# Tuning a minibinder against a DUF2093 protein

The target is a DUF2093 domain-containing protein from Hyphomicrobiales.

Target sequence: MNRFEGPGAKEARIRYLDGDFQVASPGSFVRCAVTGESIPLDELKYWSVARQEAYVSATVSLAREIESNPAMRKR

Starting binder: MIEEMKKKAKKMVEKIKDEEAQEIAKEAVDAAVDIAKQQIKKLKKKKKKKKKKAKIDIKDAREILQAAIEFIEEILKN

This is the structural model for those sequences.
């Protein structure tokens, strides 16, 4: 099982900034912090600077922000 | 427009009868607005990096606000 030794599918290390991101370690994708899905860097649109997390979609990003809100901790 | 979608979402939240659901929807709108502002800031940074006239592409900000509207629509469905 050596197909993963190629250069094509490396997880990048990203530092998330307000309005931009920096590639700290080269790669082609990151993983969504909520779903675990791979996100190609050219499709990476949603992230949290405070949590240093990436999200696969608008819906997931919204859900994560709601989850982290104190009001969502009510029963 | 972003502002129009924001106003629409806020009006829809006011129609929610269940206080707990209304509060959750209010927090969803607030979160969506914050994310949309971040998307607009990303667009501004792209514009500065390129000398060409930047496309005014607010699609990502629209997508987050549309997701909030759809969430509220499901609540209102009963």
């Amino acid at each position: 099982m050596n197909r993963f030794e190629g250069p094509g599918a490396k997880e990048a290390r990203i530092r998330y900034l307000d309005g931009d991101f920096q590639v700290a370690s080269p790669g082609s994708f990151v993983r969504c912090a909520v779903t675990g899905e791979s996100i190609p860097l050219d499709e990476l649109k949603y992230w949290s600077v405070a949590r240093q997390e990436a999200y696969v979609s608008a819906t997931v990003s919204l859900a994560r922000e709601i989850e982290s809100n104190p009001a969502m901790r009510k029963r | 427009m972003i502002e129009e979608m924001k106003k629409k979402a806020k009006k829809m939240v006011e129609k929610i009868k269940d206080e707990e659901a209304q509060e959750i929807a209010k927090e969803a709108v607030d979160a969506a607005v914050d994310i949309a502002k971040q998307q607009i800031k990303k667009l501004k940074k792209k514009k500065k990096k390129k000398k060409k006239k930047a496309k005014i592409d607010i699609k990502d900000a629209r997508e987050i606000l549309q997701a909030a509207i759809e969430f509220i629509e499901e609540i209102l469905k009963n």

All structures and binding outcomes here are computed predictions, not measurements.

## Trial 1: E23A+K53H

Problem: Is binding to the target preserved in the E23A+K53H variant?

Solution: Preserved and improved, the prediction says. The starting binder has no reliable placement on the target, but now its loop residue H53 rests against target F21, while A23 makes no lasting contact. Ring-against-ring packing may explain the gain, though neither change is tested alone. This becomes the working design.

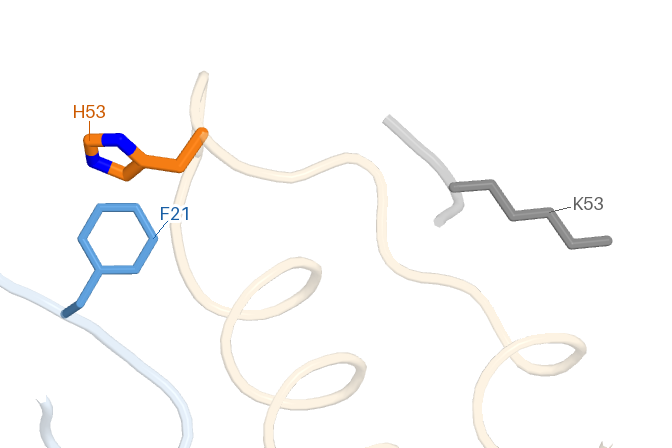
K53H beside target F21, with the old binder overlaid on the new pose (old side chain gray, new orange, target residues blue). Throughout, dashed lines are the polar contacts of just the one model drawn; the discussion ignores those that don't recur across predictions.

## Trial 2: E27M+A32V+I56V

Problem: Is E27M+A32V+I56V a help, a hindrance, or neither for binding?

Solution: A major predicted hindrance, so it is dropped. In the working design, E27 meets target M72, A32 grazes target L62, and I56 leans on target K45. The variant cannot be placed confidently, perhaps because V32 crowds the interface or the shorter V56 loses its reach.

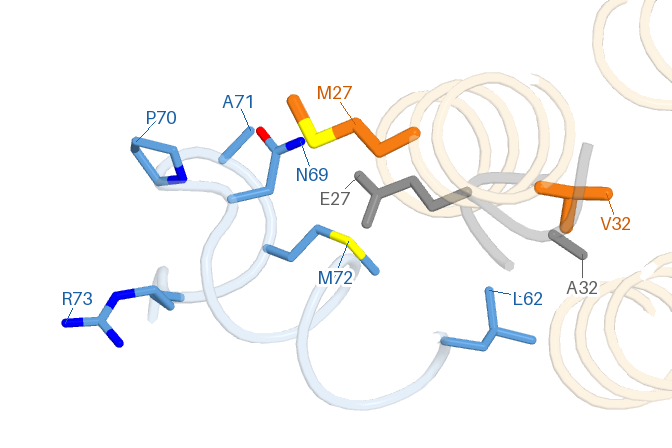
E27M+A32V near target L62, N69 and M72.

## Trial 3: K42A+A54E+D60T

Problem: How would you describe the impact of K42A+A54E+D60T on binding?

Solution: Negative, most likely, with no dependable pose predicted. Binder K42 normally lies against target G19 and W47 and hydrogen-bonds to the backbone of target K45. Binder D60 forms a salt bridge with that same lysine, and A54 touches target L44. Alanine and threonine probably cannot replace the charged side chains. The working design stays.

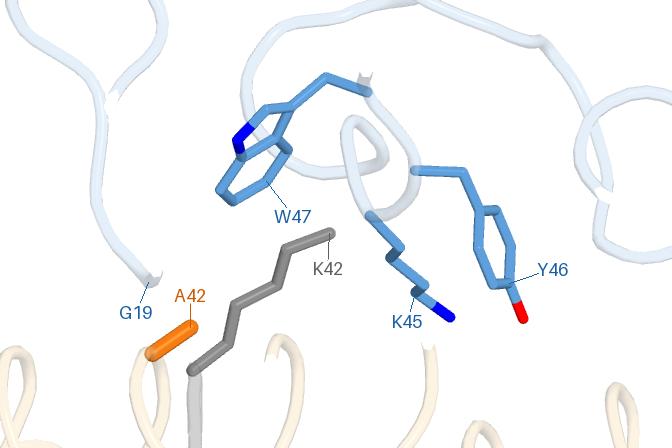
K42A near target G19, K45, Y46 and W47.

## Trial 4: K52R+D60L+A68I

Problem: How should K52R+D60L+A68I rank against the working design?

Solution: Far below it in predicted binding, so it is discarded. Binder K52 and A68 only brush target D42 and L62, respectively, whereas D60 pairs with target K45. No convincing complex emerges. Leucine cannot keep that salt bridge, and isoleucine may be too bulky at position 68.

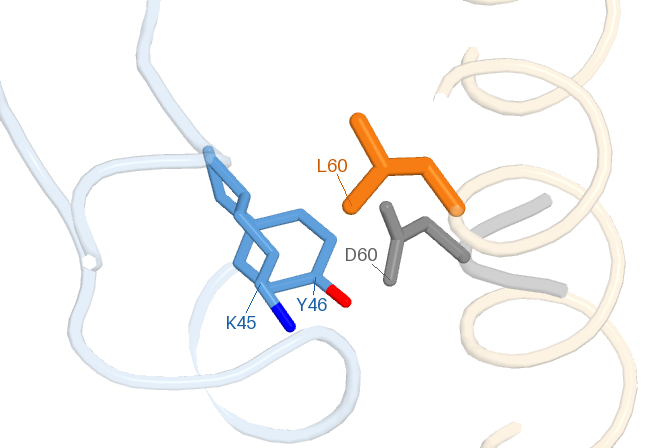
D60L beside target K45 and Y46.

## Trial 5: E20S+K45R

Problem: Does E20S+K45R bind less well than the working design?

Solution: No, about as well in the model. Binder K45 hydrogen-bonds to the backbone of target D18; arginine trades this for a salt bridge with target D20 and still touches target G19. The exchange appears even. Binder S20 gives up only a faint contact with target K74. Neither change is kept.

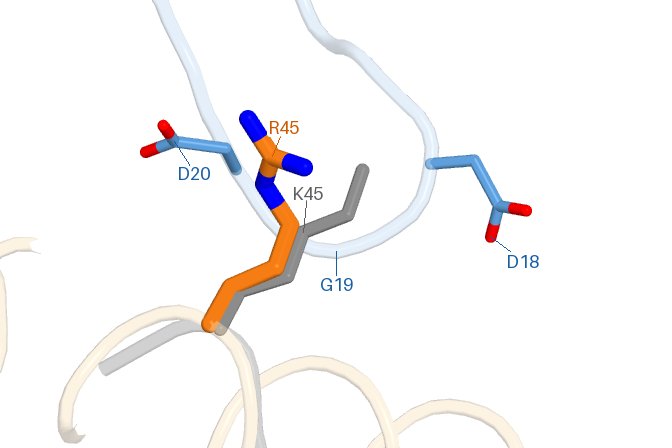
Binder K45R near target D18, G19 and D20.

## Trial 6: D60K+I64L

Problem: Following D60K+I64L, how does the binder compare with the working design?

Solution: It is predicted to bind far worse, with no settled pose. D60K puts a positive charge where aspartate attracts target K45, which suggests repulsion. I64L also reshapes a side chain fitted against target A58 and L62, so either change could be responsible. Both are dropped.

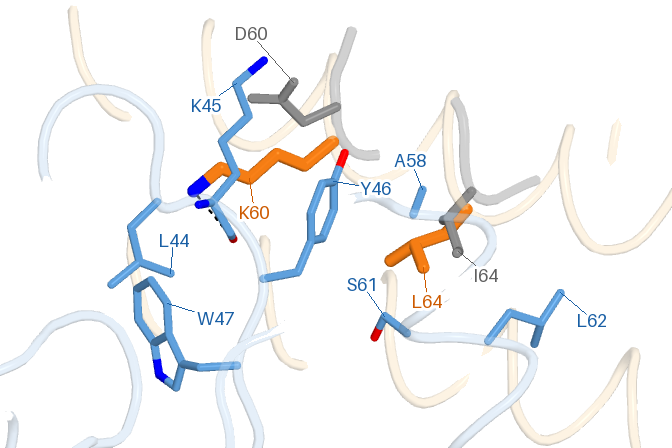
D60K+I64L near target K45, Y46, A58 and L62.

## Trial 7: K41E+K55L+E63D

Problem: Is binding preserved with K41E+K55L+E63D?

Solution: No, predicted binding is reduced and the placement becomes uncertain. Binder K41 forms a salt bridge with target D18, which glutamate would probably repel. The other contacts at stake are light: K55 with target D42 and K45, and E63 with target Y46 and A58. The working design stands.

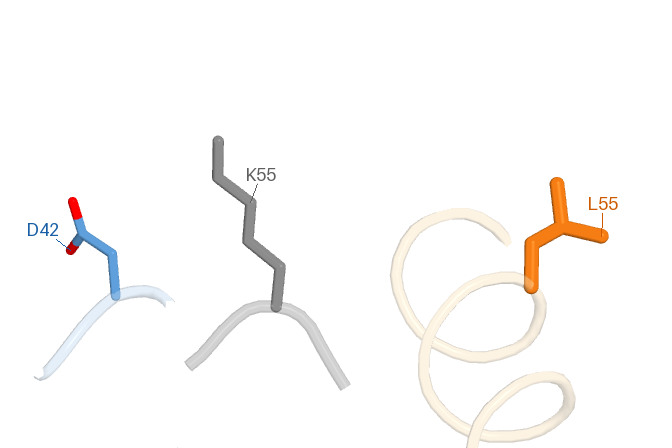
K55L near target D42, with the variant overlaid on the earlier pose.

## Trial 8: A28L+K52W+A68V

Problem: What is your verdict on A28L+K52W+A68V: help, hindrance, or neither?

Solution: A large hindrance to computed binding. Binder A28 sits against target I66, while K52 and A68 skim target D42 and L62, respectively. Every replacement adds bulk, so crowding is plausible, but there is no trustworthy pose to confirm it. None is carried forward.

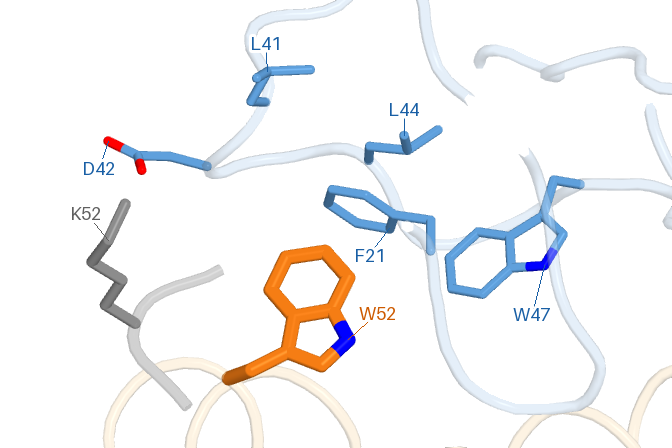
K52W near target F21, D42 and W47, with the variant overlaid on the earlier pose.

## Trial 9: A23E+A67L+A68G

Problem: What impact would you expect A23E+A67L+A68G to have on binding?

Solution: A positive one, by prediction, and this becomes the working design. Where A67 only grazes target T59 and L62, leucine packs against target A58 and T59. Binder G68 still brushes target L62, and the restored E23 has no steady partner, suggesting that alanine there is dispensable.

Nearby, binder F71 gains target I66, and I64 exchanges target L62 for Y46. Binder D60 loses its packing against target K45 and its backbone hydrogen bond to target Y46. Better nonpolar packing may outweigh these losses, though no single change can claim the credit.

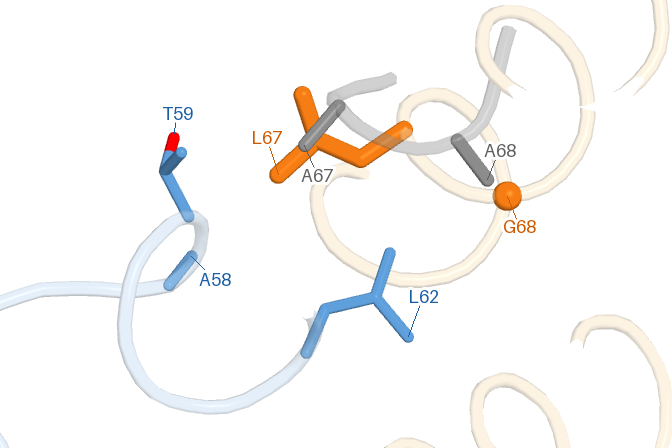
A67L+A68G near target A58, T59 and L62.

## Trial 10: E63D+F71D

Problem: Where does E63D+F71D rank relative to the working design?

Solution: Far below it in modelled binding, with no reliable docking. Binder E63 rests on target A58, and F71 on target I66. Aspartate shortens both side chains, and at position 71 it probably holds a charge uncomfortably close to a nonpolar surface. Both changes are rejected.

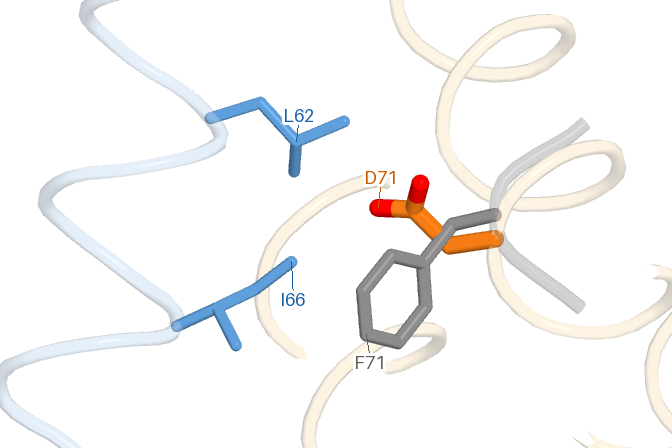
F71D beside target L62 and I66.

## Trial 11: A28W+Q39A+K42E

Problem: Does A28W+Q39A+K42E bind less well than the working design?

Solution: Yes, far less well in the prediction, which finds no clear pose. Binder Q39 and K42 both hydrogen-bond to the backbone of target K45, and neither replacement side chain can donate such a bond. Tryptophan may also overfill the space beside target I66. The variant is set aside.

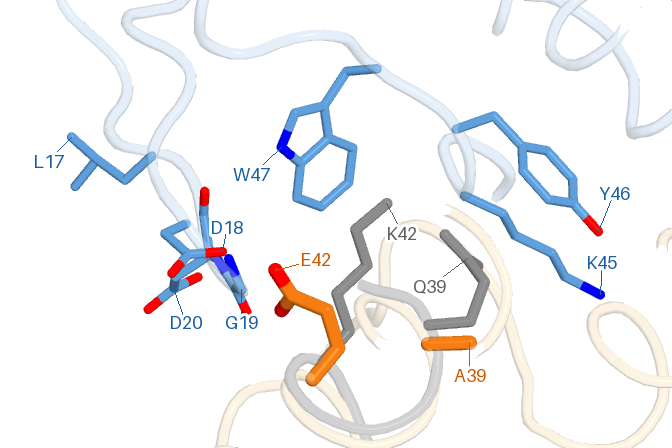
Q39A+K42E near target G19, K45, Y46 and W47, with the variant overlaid on the earlier pose.

## Trial 12: I64T+L67E+F71W

Problem: After I64T+L67E+F71W, how does binding compare?

Solution: It is computed to be far worse, so the working design stays. Binder I64, L67 and F71 together cover target Y46, A58, T59 and I66. The variant lacks a credible pose, possibly because threonine and glutamate make this strip too polar, or because tryptophan fits poorly.

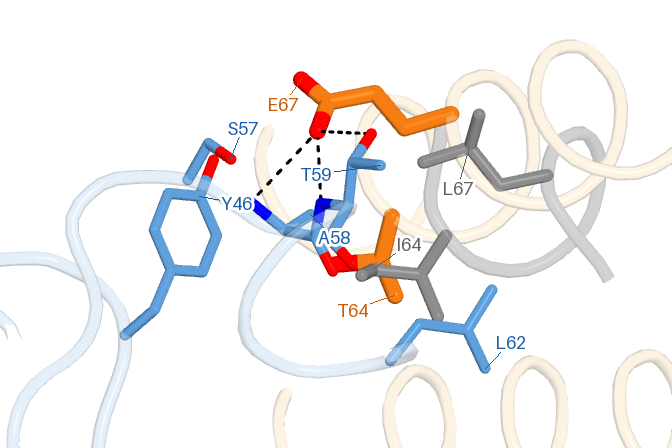
I64T+L67E near target Y46, A58 and T59.

## Trial 13: K41M+E63K+I64E

Problem: Does binding hold up with K41M+E63K+I64E?

Solution: No, it is predicted to fall sharply, leaving the pose unresolved. Methionine cannot keep the salt bridge from K41 to target D18, and E63K reverses a charge beside target A58. I64E puts a charge where isoleucine meets target Y46 and A58, likely a costly place to shed water. None is kept.

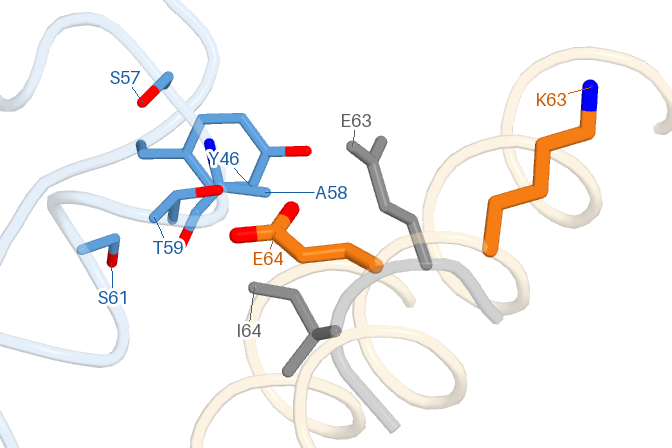
E63K+I64E near target Y46 and A58, with the variant overlaid on the earlier pose.

## Trial 14: A28V

Problem: Does A28V help binding, hinder it, or neither?

Solution: Neither, really, according to the model. Valine contacts target I66 as alanine does, while binder F71 loses its contact with that residue. Position 28 seems to tolerate a little extra bulk without profiting from it. The working design keeps alanine.

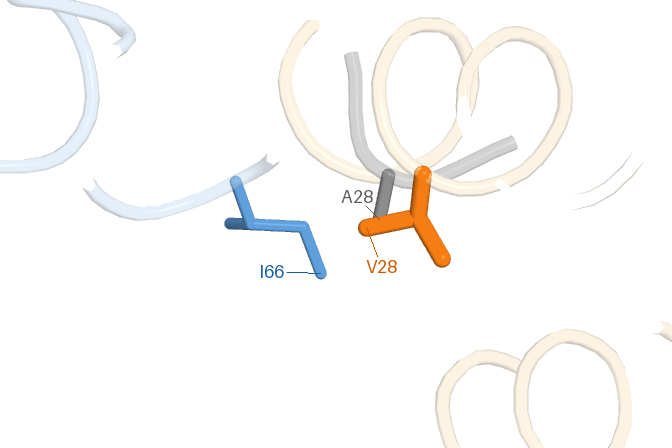
A28V beside target I66.

## Trial 15: Q39E+A54V+L67I

Problem: How would you describe the effect of Q39E+A54V+L67I?

Solution: Strongly negative for predicted binding, with no secure placement. Glutamate lacks the amide through which Q39 can bond to the backbone of target K45. Branching near the backbone might also disturb the fit of A54 against target E43 and K45, or of L67 against target A58 and T59. The changes are dropped.

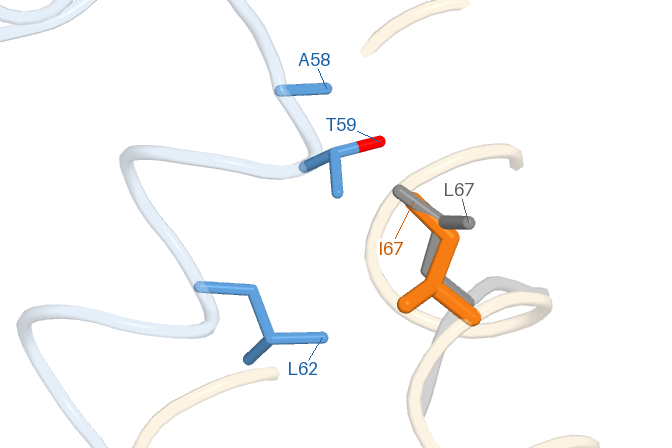
L67I near target A58, T59 and L62, with the variant overlaid on the earlier pose.

## Trial 16: E27V

Problem: How should E27V rank against the working design?

Solution: Above it in predicted binding. Glutamate touches and hydrogen-bonds to target N69; valine gives up the bond but nestles among target I66, N69 and M72. Binder D60 also regains its packing against target K45. This isolated change suggests that a compact nonpolar side chain suits the patch, and it is carried forward.

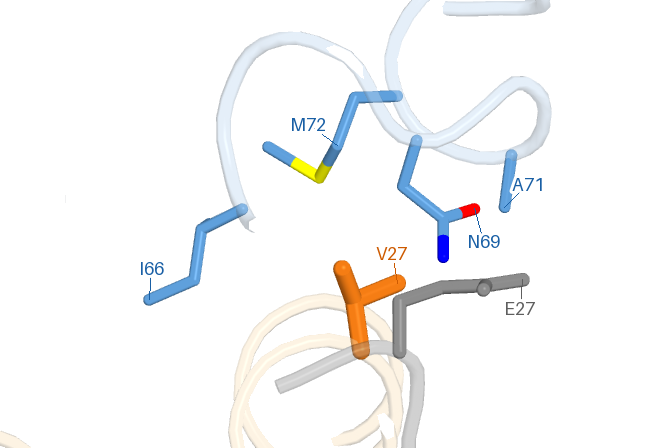
E27V near target I66, N69 and M72.

## Trial 17: A28V+Q39L+F71R

Problem: Does A28V+Q39L+F71R bind less well than the working design?

Solution: No, it is predicted to bind better, and all three changes are kept. Binder V28 and R71 preserve contact with target I66, and L39 stays against target Y46. Hydrogen bonds to target K45 are lost from both position 39 and the backbone of binder K55. Leucine may suit the tyrosine ring, but the contacts do not explain the gain.

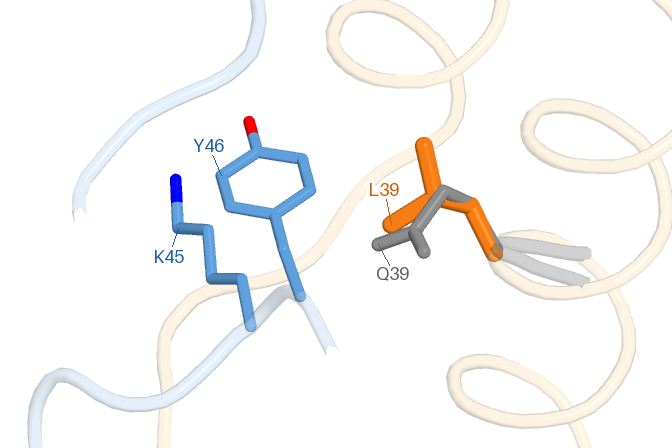
Q39L beside target K45 and Y46.

## What this target wants from a binder

The best design carries E27V+A28V+Q39L+K53H+A67L+A68G+F71R. It has a confidently modelled interface and is predicted to bind far better than the start.

Final sequence: MIEEMKKKAKKMVEKIKDEEAQEIAKVVVDAAVDIAKQLIKKLKKKKKKKKKHAKIDIKDAREILQLGIERIEEILKN

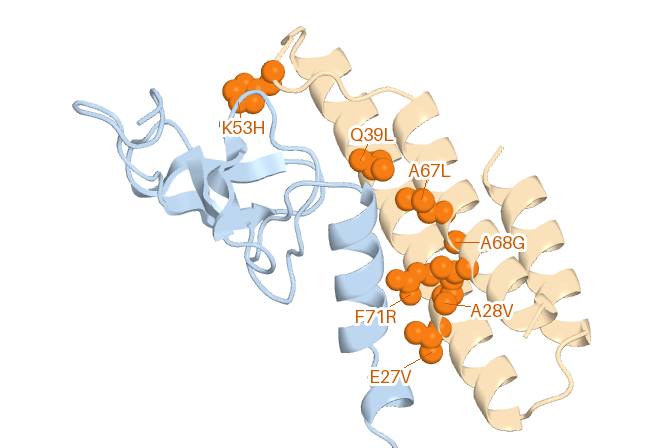
The final complex, with the target pale blue, the binder pale orange and side chains that differ from the start as orange spheres.

The predictions favor nonpolar side chains facing the target's helical surface from A58 to M72. The binder's second helix supplies I24, V27, V28, A31 and I35, and its third supplies I64 and L67. Binder L39 and I64 cover target Y46, and the ring of H53 meets target F21. Only valine at position 27 shows a benefit on its own.

They also favor complementary charges: binder K41 with target D18, binder K49 with target D20, and binder D60 with target K45, whose backbone accepts a hydrogen bond from binder K42.

Designs are predicted to fare worse when they remove or reverse the charges at binder positions 41, 42 or 60, put polar or acidic residues at 64 or 67, or go larger than valine at 28. Position 71 accepts phenylalanine or arginine, while aspartate and tryptophan appear only in much poorer designs. These warnings all come from combined changes, so the blame on any one position remains an inference.